Biochemist: The surface in question is mostly helical, with a loop between helices and a touch of strand. It mixes greasy side chains with charged ones of both signs. The target is a Bacteroidota transcriptional regulator of the BlaI/MecI/CopY family, whose members are typically DNA-binding repressors. The binder is a nanobody, numbered sequentially along the chain shown.
Target sequence: MKGLTAKEEEIMGFFWEKGPLFVKEMLAFYEEPRPHFNTLSTIVRGLEEKGFLAHKTYGNTYQYYAVVNRDDFSKGTLKKVISKYFNNSYLSAVSSLVKEEDISLDDLKQLIAEVEKGTK
Starting nanobody: QVQLQESGGGLVQAGGSLRLSCAASGSTDGIVARGWYRQAPGKQRELLASITLSGYLEYADSVKDRFTISRDNAKNTVYLQINSLKPEDTAVYYCNSFSVDDDDELSDYWGQGTQVTVSS

Backbone model:
């Protein structure tokens, strides 16, 4: 799954939070200065071309909706970070979080116990 | 051009309820969001609730457990049910519509307001 720019991620966030949307109503979510409609429309069409959005037709316009949910996107992003910055070492990434105390030892022990029960 | 007419305000005892209505007429095809605001004397106008073209609802934290926005698209009308009213809810309540015109410019339209007065 290809990465997204910061602007693309912001726009996907609207769809994940708010559900299906027309591009013109998205203008109301921005404070001044607002992006131009054509700019938003181009990004939304690009997200559809990348497979993140689809649309339904309503008269002369489209209502777009997310086909990649936040959880699947987040998992894909995490895998890319580990691939790019930790040389595909998931253990190295987890070790870094434990070392920084972002994951407690008790949480890690609980995770190990859950894995031993639920999977091979 | 969009014209907005509020109704349903009045005097009510604390703990009471009112249902405000806002009918839209004129060039309503461009409306992308409808909302309710209020303004007490000497204070800034504050957003209470909004509903987008696609049906996404947003509420101010101060009222989200007492107020409910809804709409009837056939009548081009939005409603605000306001429950468990407190004296501090006393204000002029305004209906708002955001519209996108033929040049993709956003315009705000406002009703004249309806007074809500909550006696202790």
Which target residues matter here?

Structural biologist: The helices offer E17, K18, K24, E25, L27, A28, F29 and F37, the loops P20, L21, F22 and R34, and a strand Q63. Every structure here, and every change in binding, is a computed prediction, not a measurement. The model finds no placement for the starting nanobody that it trusts, so its contacts can't be listed.

Biochemist: The first round changes two neighbors in CDR2, L53→H and S54→L. What happens?

Structural biologist: The pair is less likely to bind, by the model, so the start remains the current lead. Neither version has a trustworthy placement, so contacts can't explain the drop.

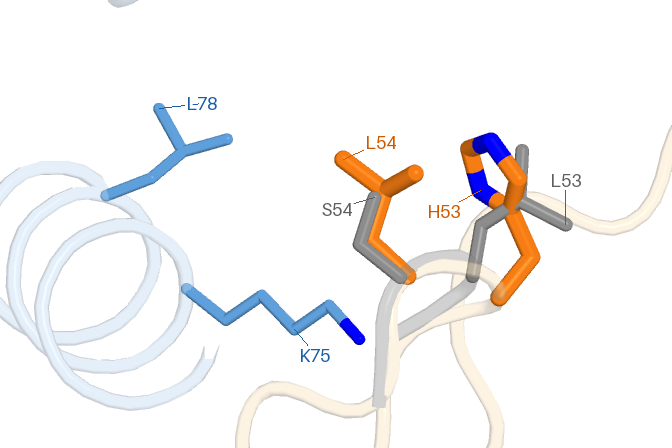
Close-up of L53→H and S54→L, with the old side chains gray, the new ones orange and the target's K75 and L78 blue. These views use one predicted model apiece and draw its polar contacts as dashes; some don't hold up in repeat predictions, and the text doesn't count them.

Biochemist: Next, from the same start, V32→H in CDR1 comes with L53→T in CDR2. Does polarity help at these two positions?

Structural biologist: This pair is expected to hurt, and the start stays in the lead. Again there is no reliable pose before or after, so the reason stays open.

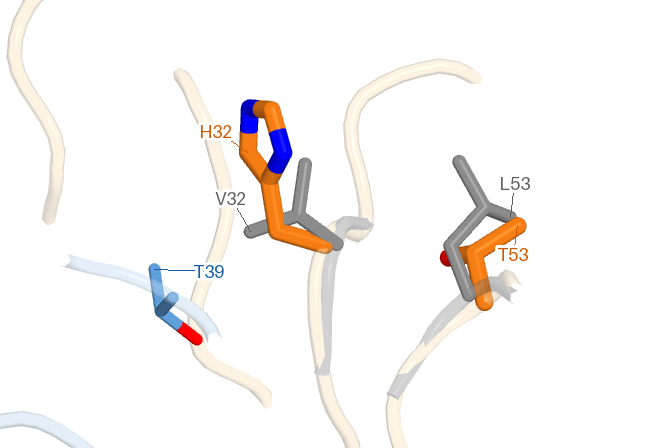
Close-up of V32→H and L53→T, with the target's T39 drawn.

Biochemist: Now T52→L in CDR2 joins L106→M in CDR3, still on the starting design. What does the added grease do?

Structural biologist: It makes the nanobody more likely to bind, by the model, and both substitutions carry forward. Contacts can now be read: L52 rests against the target's E25 and F29, and M106 against its L27 and R34. Two greasy side chains meeting F29 and L27 probably help, though the round can't divide the credit.

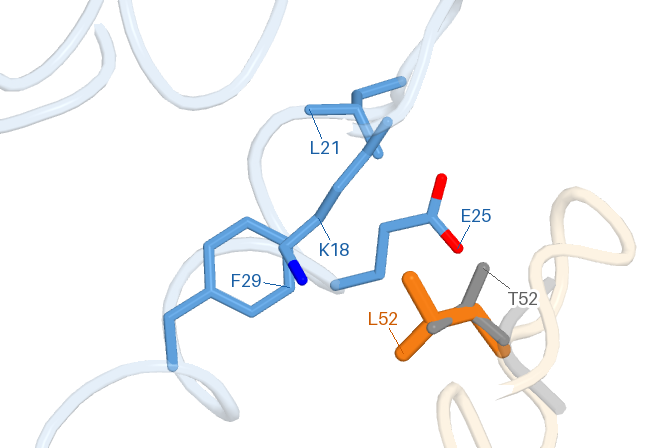
Close-up of T52→L, with the target's K18, L21, E25 and F29 drawn.

Biochemist: On that new lead, two CDR3 acids are replaced, D104→S and D108→Y. What were they doing?

Structural biologist: Replacing them is expected to hurt badly, so both aspartates stay. In the lead, D104 forms a salt bridge with the target's K24 and lies against F37. D108 pairs with R34, although the target's E32, of like charge, is close by. The variant has no dependable placement. Small, uncharged serine probably can't replace both the charge pairing and the contact with F37.

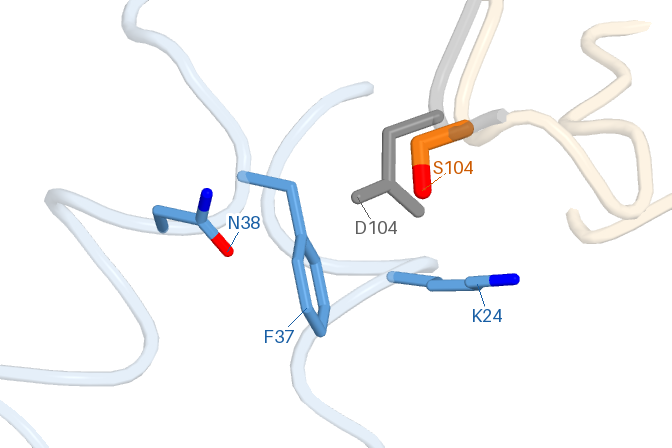
Close-up of D104→S, the variant laid onto the earlier pose, with the target's K24, F37 and N38 drawn.

Biochemist: Back in CDR2, the lead takes L53→Y and S54→H together. Is there room for rings?

Structural biologist: Apparently not: the double change is much less likely to bind, by the model, and is dropped. L53 touches the target's F22, and its backbone hydrogen-bonds to E25. S54 bonds to E25 through both its backbone and its side chain. None of this survives in a pose the model trusts, perhaps because both new side chains are bulkier.

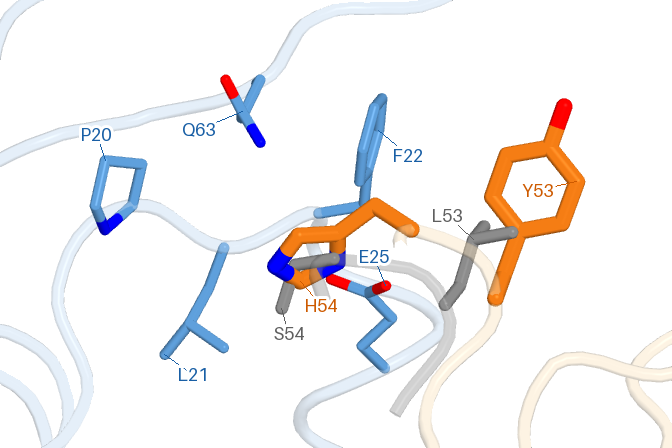
Close-up of L53→Y and S54→H, with the target's P20, L21, F22, E25 and Q63 drawn.

Biochemist: In CDR3, F98→E and V100→Y are tried on the same lead. What do the old residues touch?

Structural biologist: F98 lies over the target's L27, A28 and R34, and V100 over K24 and L27. Changing both is expected to hurt severely, so they stay, and the interface is no longer resolved. One likely factor is that glutamate puts a charge where phenylalanine was meeting greasy L27 and A28.

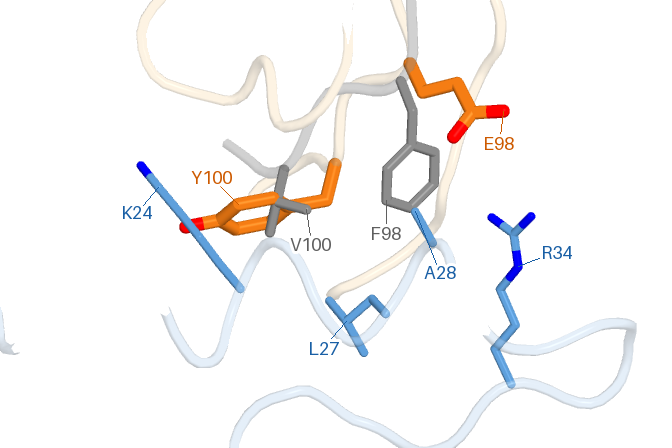
Close-up of F98→E and V100→Y, with the target's K24, L27, A28 and R34 drawn.

Biochemist: A33→E in CDR1 is paired with S107→Y in CDR3. Both side chains grow. Does either find the target?

Structural biologist: The pair is more likely to bind, by the model, and becomes the current lead. E33 makes a fuller contact with the target's A28 than A33 did, while residue 107 has no lasting contact before or after. Nearby, L53 now also touches E25, and L52 lets go of it. These shifts are too modest to explain the gain.

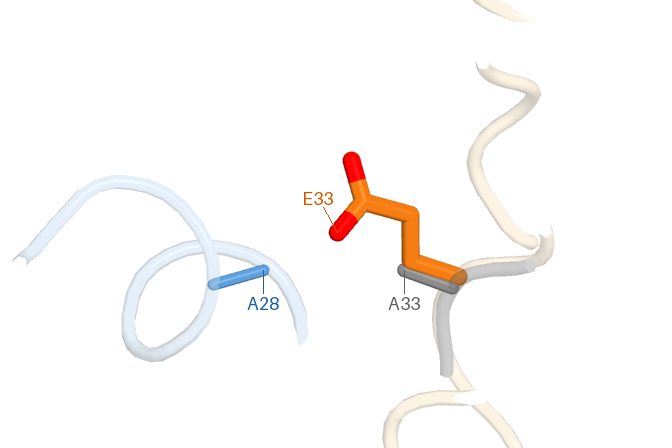
Close-up of A33→E, with the target's A28 drawn.

Biochemist: Three substitutions go onto that lead: E58→K in CDR2, and D104→Y and M106→L in CDR3. Two salt bridges are at stake, aren't they?

Structural biologist: They are, and both go, yet the trio is expected to help and is carried forward. E58 had paired with the target's K18, and K58 holds nothing steadily. Y104 gives up D104's bridge to K24 but lies against L27 as well as F37. L106, the starting residue restored, touches A28 and R34, where M106 touched L27 and R34. Elsewhere, D29 gains a backbone hydrogen bond to K24 and S54 a contact with L21, while E33 and F98 lose their contacts with A28, and F98 also leaves L27. Tyrosine's broad aromatic face may repay the lost charge, but no substitution is isolated.

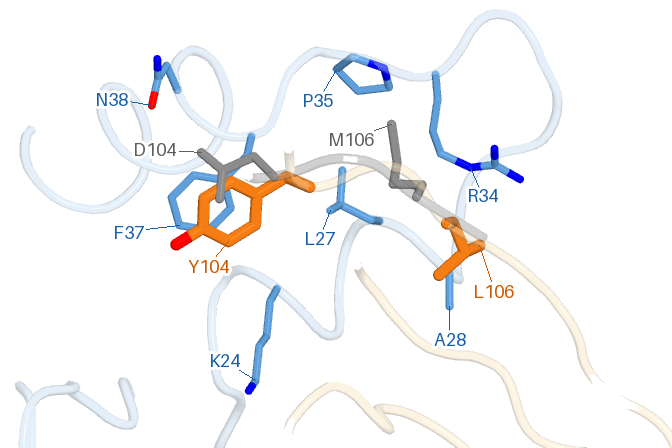
Close-up of D104→Y and M106→L, with the target's K24, L27, A28, R34, P35, F37 and N38 drawn.

Biochemist: The next two look mild: D29→N in CDR1 and V100→L in CDR3. Does the new lead tolerate them?

Structural biologist: The model says no; binding is much less likely, and neither is kept. Yet the contacts look largely intact. N29 keeps the backbone hydrogen bond to the target's K24, L100 touches K24 as well as L27, and L52 gains K18. Y104 does lose L27, but that alone hardly accounts for so large a drop.

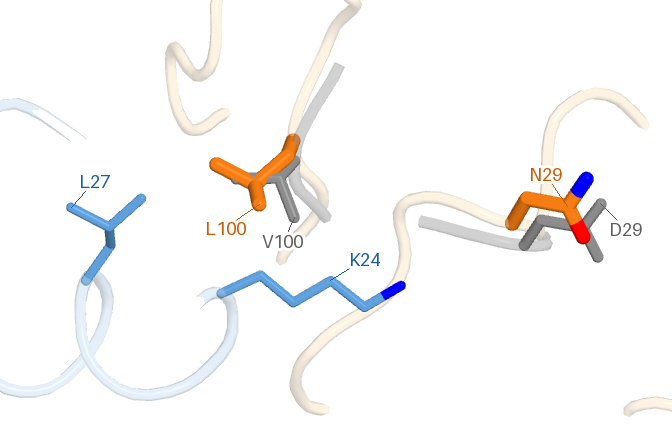
Close-up of D29→N and V100→L, with the target's K24 and L27 drawn.

Biochemist: L52→A trims CDR2 while Y104→D restores the starting acid in CDR3. How does the lead respond?

Structural biologist: Poorly: the two together are expected to hurt a great deal, so L52 and Y104 remain. L52 sits against the target's F29, and Y104 against L27 and F37. The model loses its confident placement, plausibly because both substitutions remove greasy or aromatic surface.

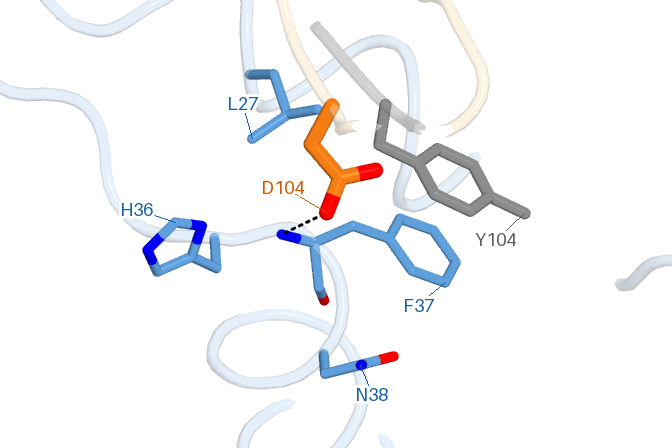
Close-up of Y104→D, with the target's L27, H36, F37 and N38 drawn.

Biochemist: S54→N keeps CDR2 polar, and L106→I keeps CDR3 greasy. Are those close enough to the originals?

Structural biologist: Not by the model, which makes this version far less likely to bind, and the lead is unchanged. S54 is busy: its side chain hydrogen-bonds to the backbone of the target's P20 and to E25 and Q63, its backbone also bonds to E25, and it touches L21. L106 covers A28 and R34. With no reliable pose for the variant, the cause is uncertain, though asparagine's extra size may disturb that crowded spot.

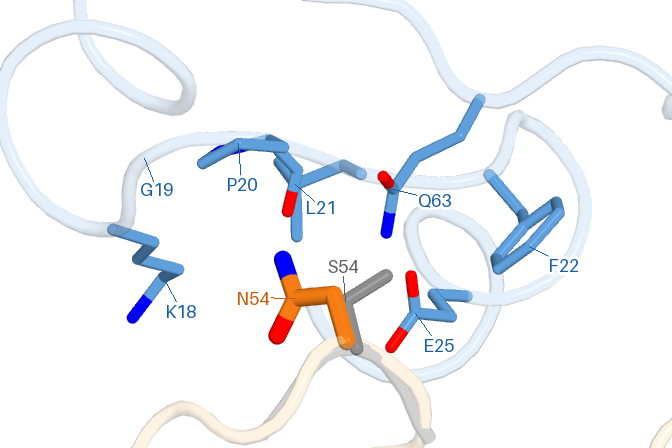
Close-up of S54→N, the variant laid onto the earlier pose, with the target's K18, G19, P20, L21, F22, E25 and Q63 drawn.

Biochemist: Now three at once: L52→T, F98→Y and Y104→D. Two of these bring back starting residues. What changes?

Structural biologist: The set is much less likely to bind, by the model, and is set aside. This time the interface can still be read. T52 trades the target's F29 for a hydrogen bond to E25. D104 keeps F37 but loses L27, and S54 loses L21. Residue 98 has no stable contact either way. Less greasy contact is the likeliest reason, with the three effects still entangled.

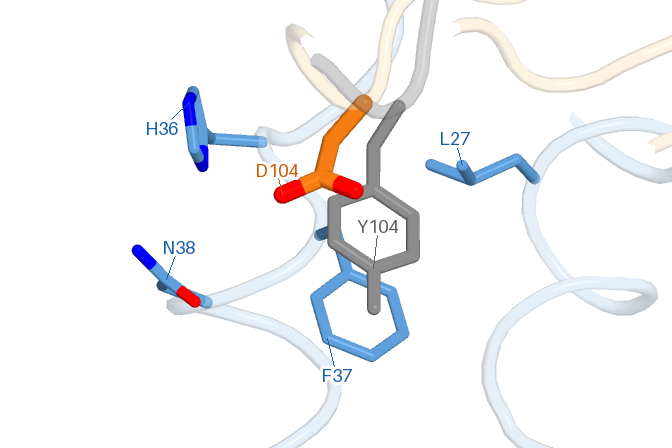
Close-up of Y104→D, with the target's L27, H36, F37 and N38 drawn.

Biochemist: E33→H in CDR1 is combined with Y56→A in CDR2. What does Y56 contribute?

Structural biologist: It hydrogen-bonds to the target's E17 and lies along K18, whereas E33 only grazes A28. The double substitution is expected to hurt strongly, so the lead keeps both residues. Alanine can offer neither the side-chain hydrogen bond nor the aromatic surface, which probably matters, though the histidine may contribute too.

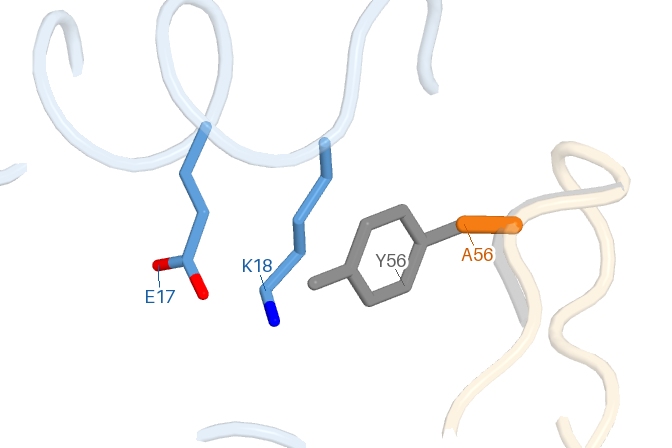
Close-up of Y56→A, the variant laid onto the earlier pose, with the target's E17 and K18 drawn.

Biochemist: V32→T in CDR1 and L106→F in CDR3 come next. One is nearly the same size, the other larger. Do they pass?

Structural biologist: They don't; predicted binding falls sharply and the lead stands. V32 lies against the target's K24 and E25, and L106 against A28 and R34. Neither contact can be traced in the variant. Threonine is more polar and phenylalanine bulkier, and either could be at fault.

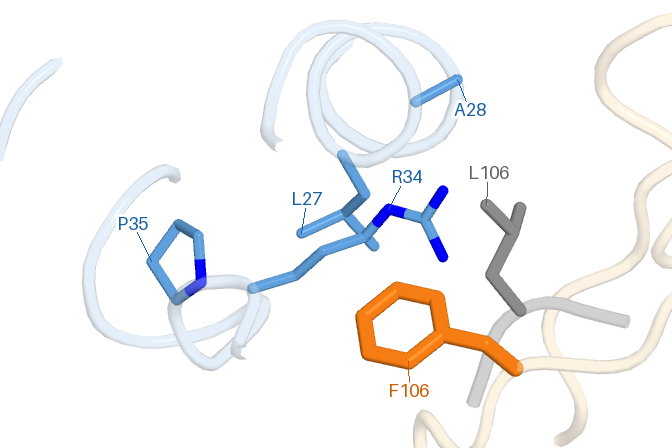
Close-up of L106→F, with the target's L27, A28, R34 and P35 drawn.

Biochemist: In CDR2, L52→V shortens one greasy side chain and S54→M adds another. How does that fare?

Structural biologist: Much worse, by the model's estimate of binding, so neither is adopted. Valine reaches less far than leucine toward the target's F29. Methionine can't supply the side-chain hydrogen bonds S54 makes to P20's backbone, E25 and Q63. That second loss seems the more telling, but the pair was tested only together.

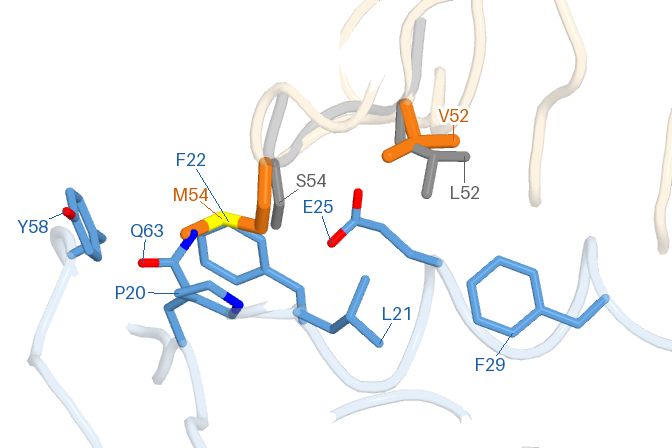
Close-up of L52→V and S54→M, the variant laid onto the earlier pose, with the target's P20, L21, F22, E25, F29, Y58 and Q63 drawn.

Biochemist: Two basic residues enter CDR3, F98→K and D103→R. Neither old residue holds the target steadily. Does charge matter here?

Structural biologist: The swap is more likely to bind, by the model, and both substitutions join the current lead. The contacts don't say why: K98 only brushes the target's A28, and R103, like D103, has no lasting contact.

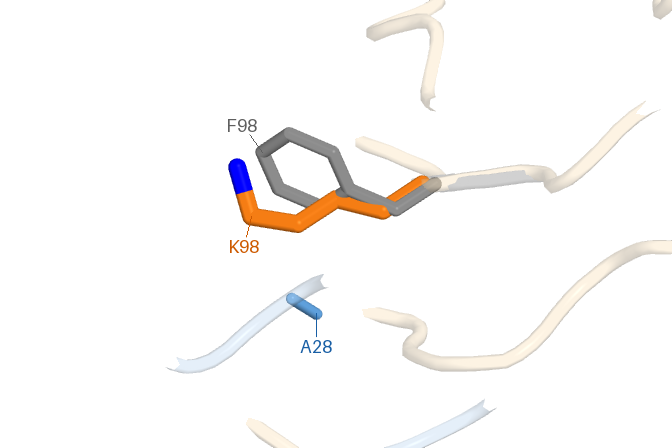
Close-up of F98→K, with the target's A28 drawn.

Biochemist: On this updated lead, L53→R goes into CDR2 and Y104→P into CDR3. What is given up?

Structural biologist: A great deal, it seems, since the pair is expected to hurt badly and is left out. L53 touches the target's F22 and E25 and holds E25 through its backbone, while Y104 covers L27 and F37. Arginine brings charge to a greasy contact and proline lacks tyrosine's aromatic ring, so either could explain the lost placement.

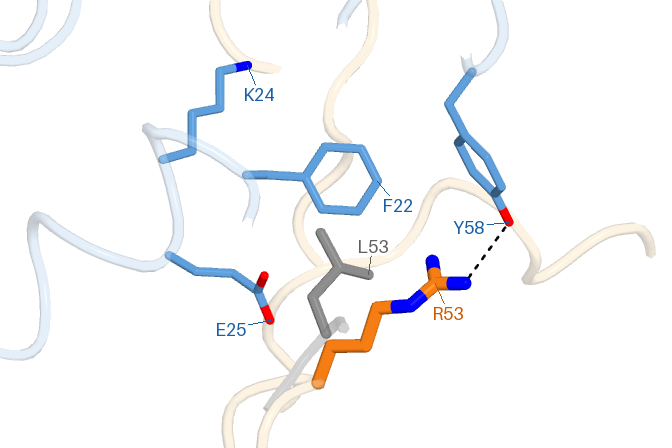
Close-up of L53→R, with the target's F22, K24, E25 and Y58 drawn.

Biochemist: S54→I and V100→K swap polarity in opposite directions, one in CDR2 and one in CDR3. Does the lead accept them?

Structural biologist: No, this version is far less likely to bind, by the model, and the lead is retained. Isoleucine can't make S54's side-chain hydrogen bonds to the target's P20 backbone, E25 and Q63. Lysine puts a charge where V100 meets L27. Both are plausible causes, and the variant has no trusted pose to separate them.

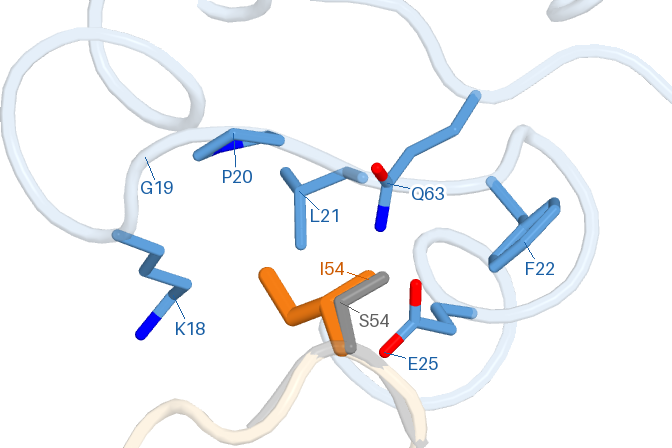
Close-up of S54→I, the variant laid onto the earlier pose, with the target's K18, G19, P20, L21, F22, E25 and Q63 drawn.

Biochemist: L53→F and S54→Y put two aromatics side by side in CDR2. Is that better than the leucine and serine?

Structural biologist: The pair is expected to hurt greatly, so L53 and S54 stay. L53's contacts with the target's F22 and E25, and S54's hydrogen bonds to P20, E25 and Q63, no longer appear in a reliable pose. Added bulk is the simplest explanation.

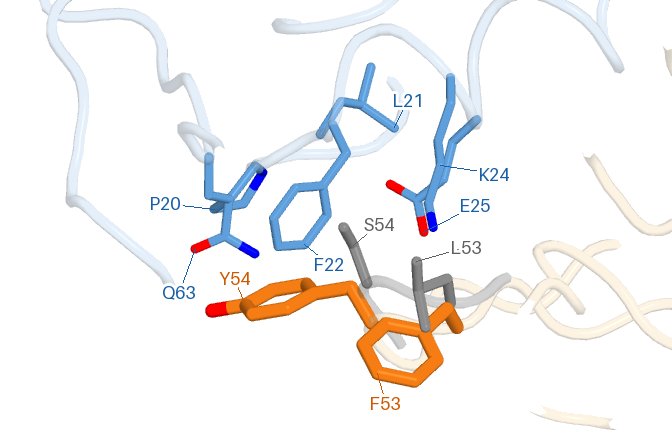
Close-up of L53→F and S54→Y, with the target's P20, L21, F22, K24, E25 and Q63 drawn.

Biochemist: So which design stands as the overall best?

Structural biologist: The one that took in F98→K and D103→R. Against the start it also carries A33→E, T52→L, E58→K, D104→Y and S107→Y, with leucine back at 106. It is predicted far more likely to bind than the start, with a confident interface, though real binding is unknown.
Best design: QVQLQESGGGLVQAGGSLRLSCAASGSTDGIVERGWYRQAPGKQRELLASILLSGYLKYADSVKDRFTISRDNAKNTVYLQINSLKPEDTAVYYCNSKSVDDRYELYDYWGQGTQVTVSS

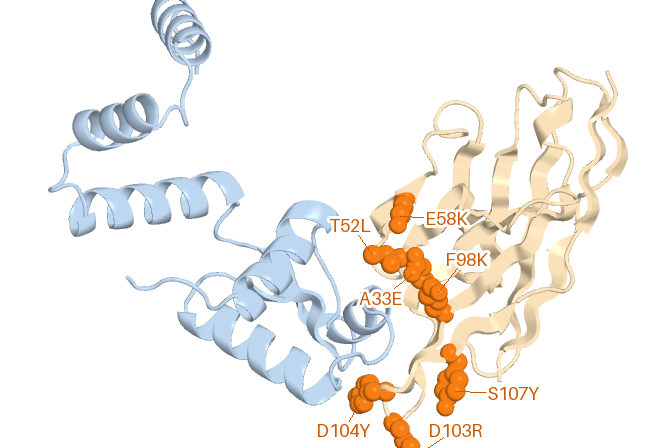
The whole final complex, with the target pale blue, the binder pale orange and the side chains that differ from the start shown as orange spheres.

Biochemist: What, then, does this target want from a binder?

Structural biologist: The predictions favor a greasy and aromatic core framed by precise polar contacts. In CDR2, they favor leucine at 52 against the target's F29, and leucine at 53 beside F22 and E25. Position 54 wants small, polar serine, bonding to P20's backbone, E25 and Q63; every larger residue tried there fared worse, always with a partner change. Y56 suits E17 and K18.

In CDR1, V32 fits beside K24 and E25, and polar replacements did poorly. In CDR3, the favored set is valine at 100 against L27, tyrosine at 104 across L27 and F37, and leucine at 106 by A28 and R34. Methionine at 106 also appeared in an improved design, while isoleucine and phenylalanine came with large losses.

The advice is to avoid bulk at 54, charge at 53 or 100, and loss of greasy surface at 52 or aromatic surface at 104. A salt bridge isn't sacred, since the trio that gave up two of them still improved the prediction. The gains that came with changes at 33, 98, 103 and 107 are poorly explained by contacts. Because substitutions always came in groups, each preference is a lead for single-change tests, not a settled rule.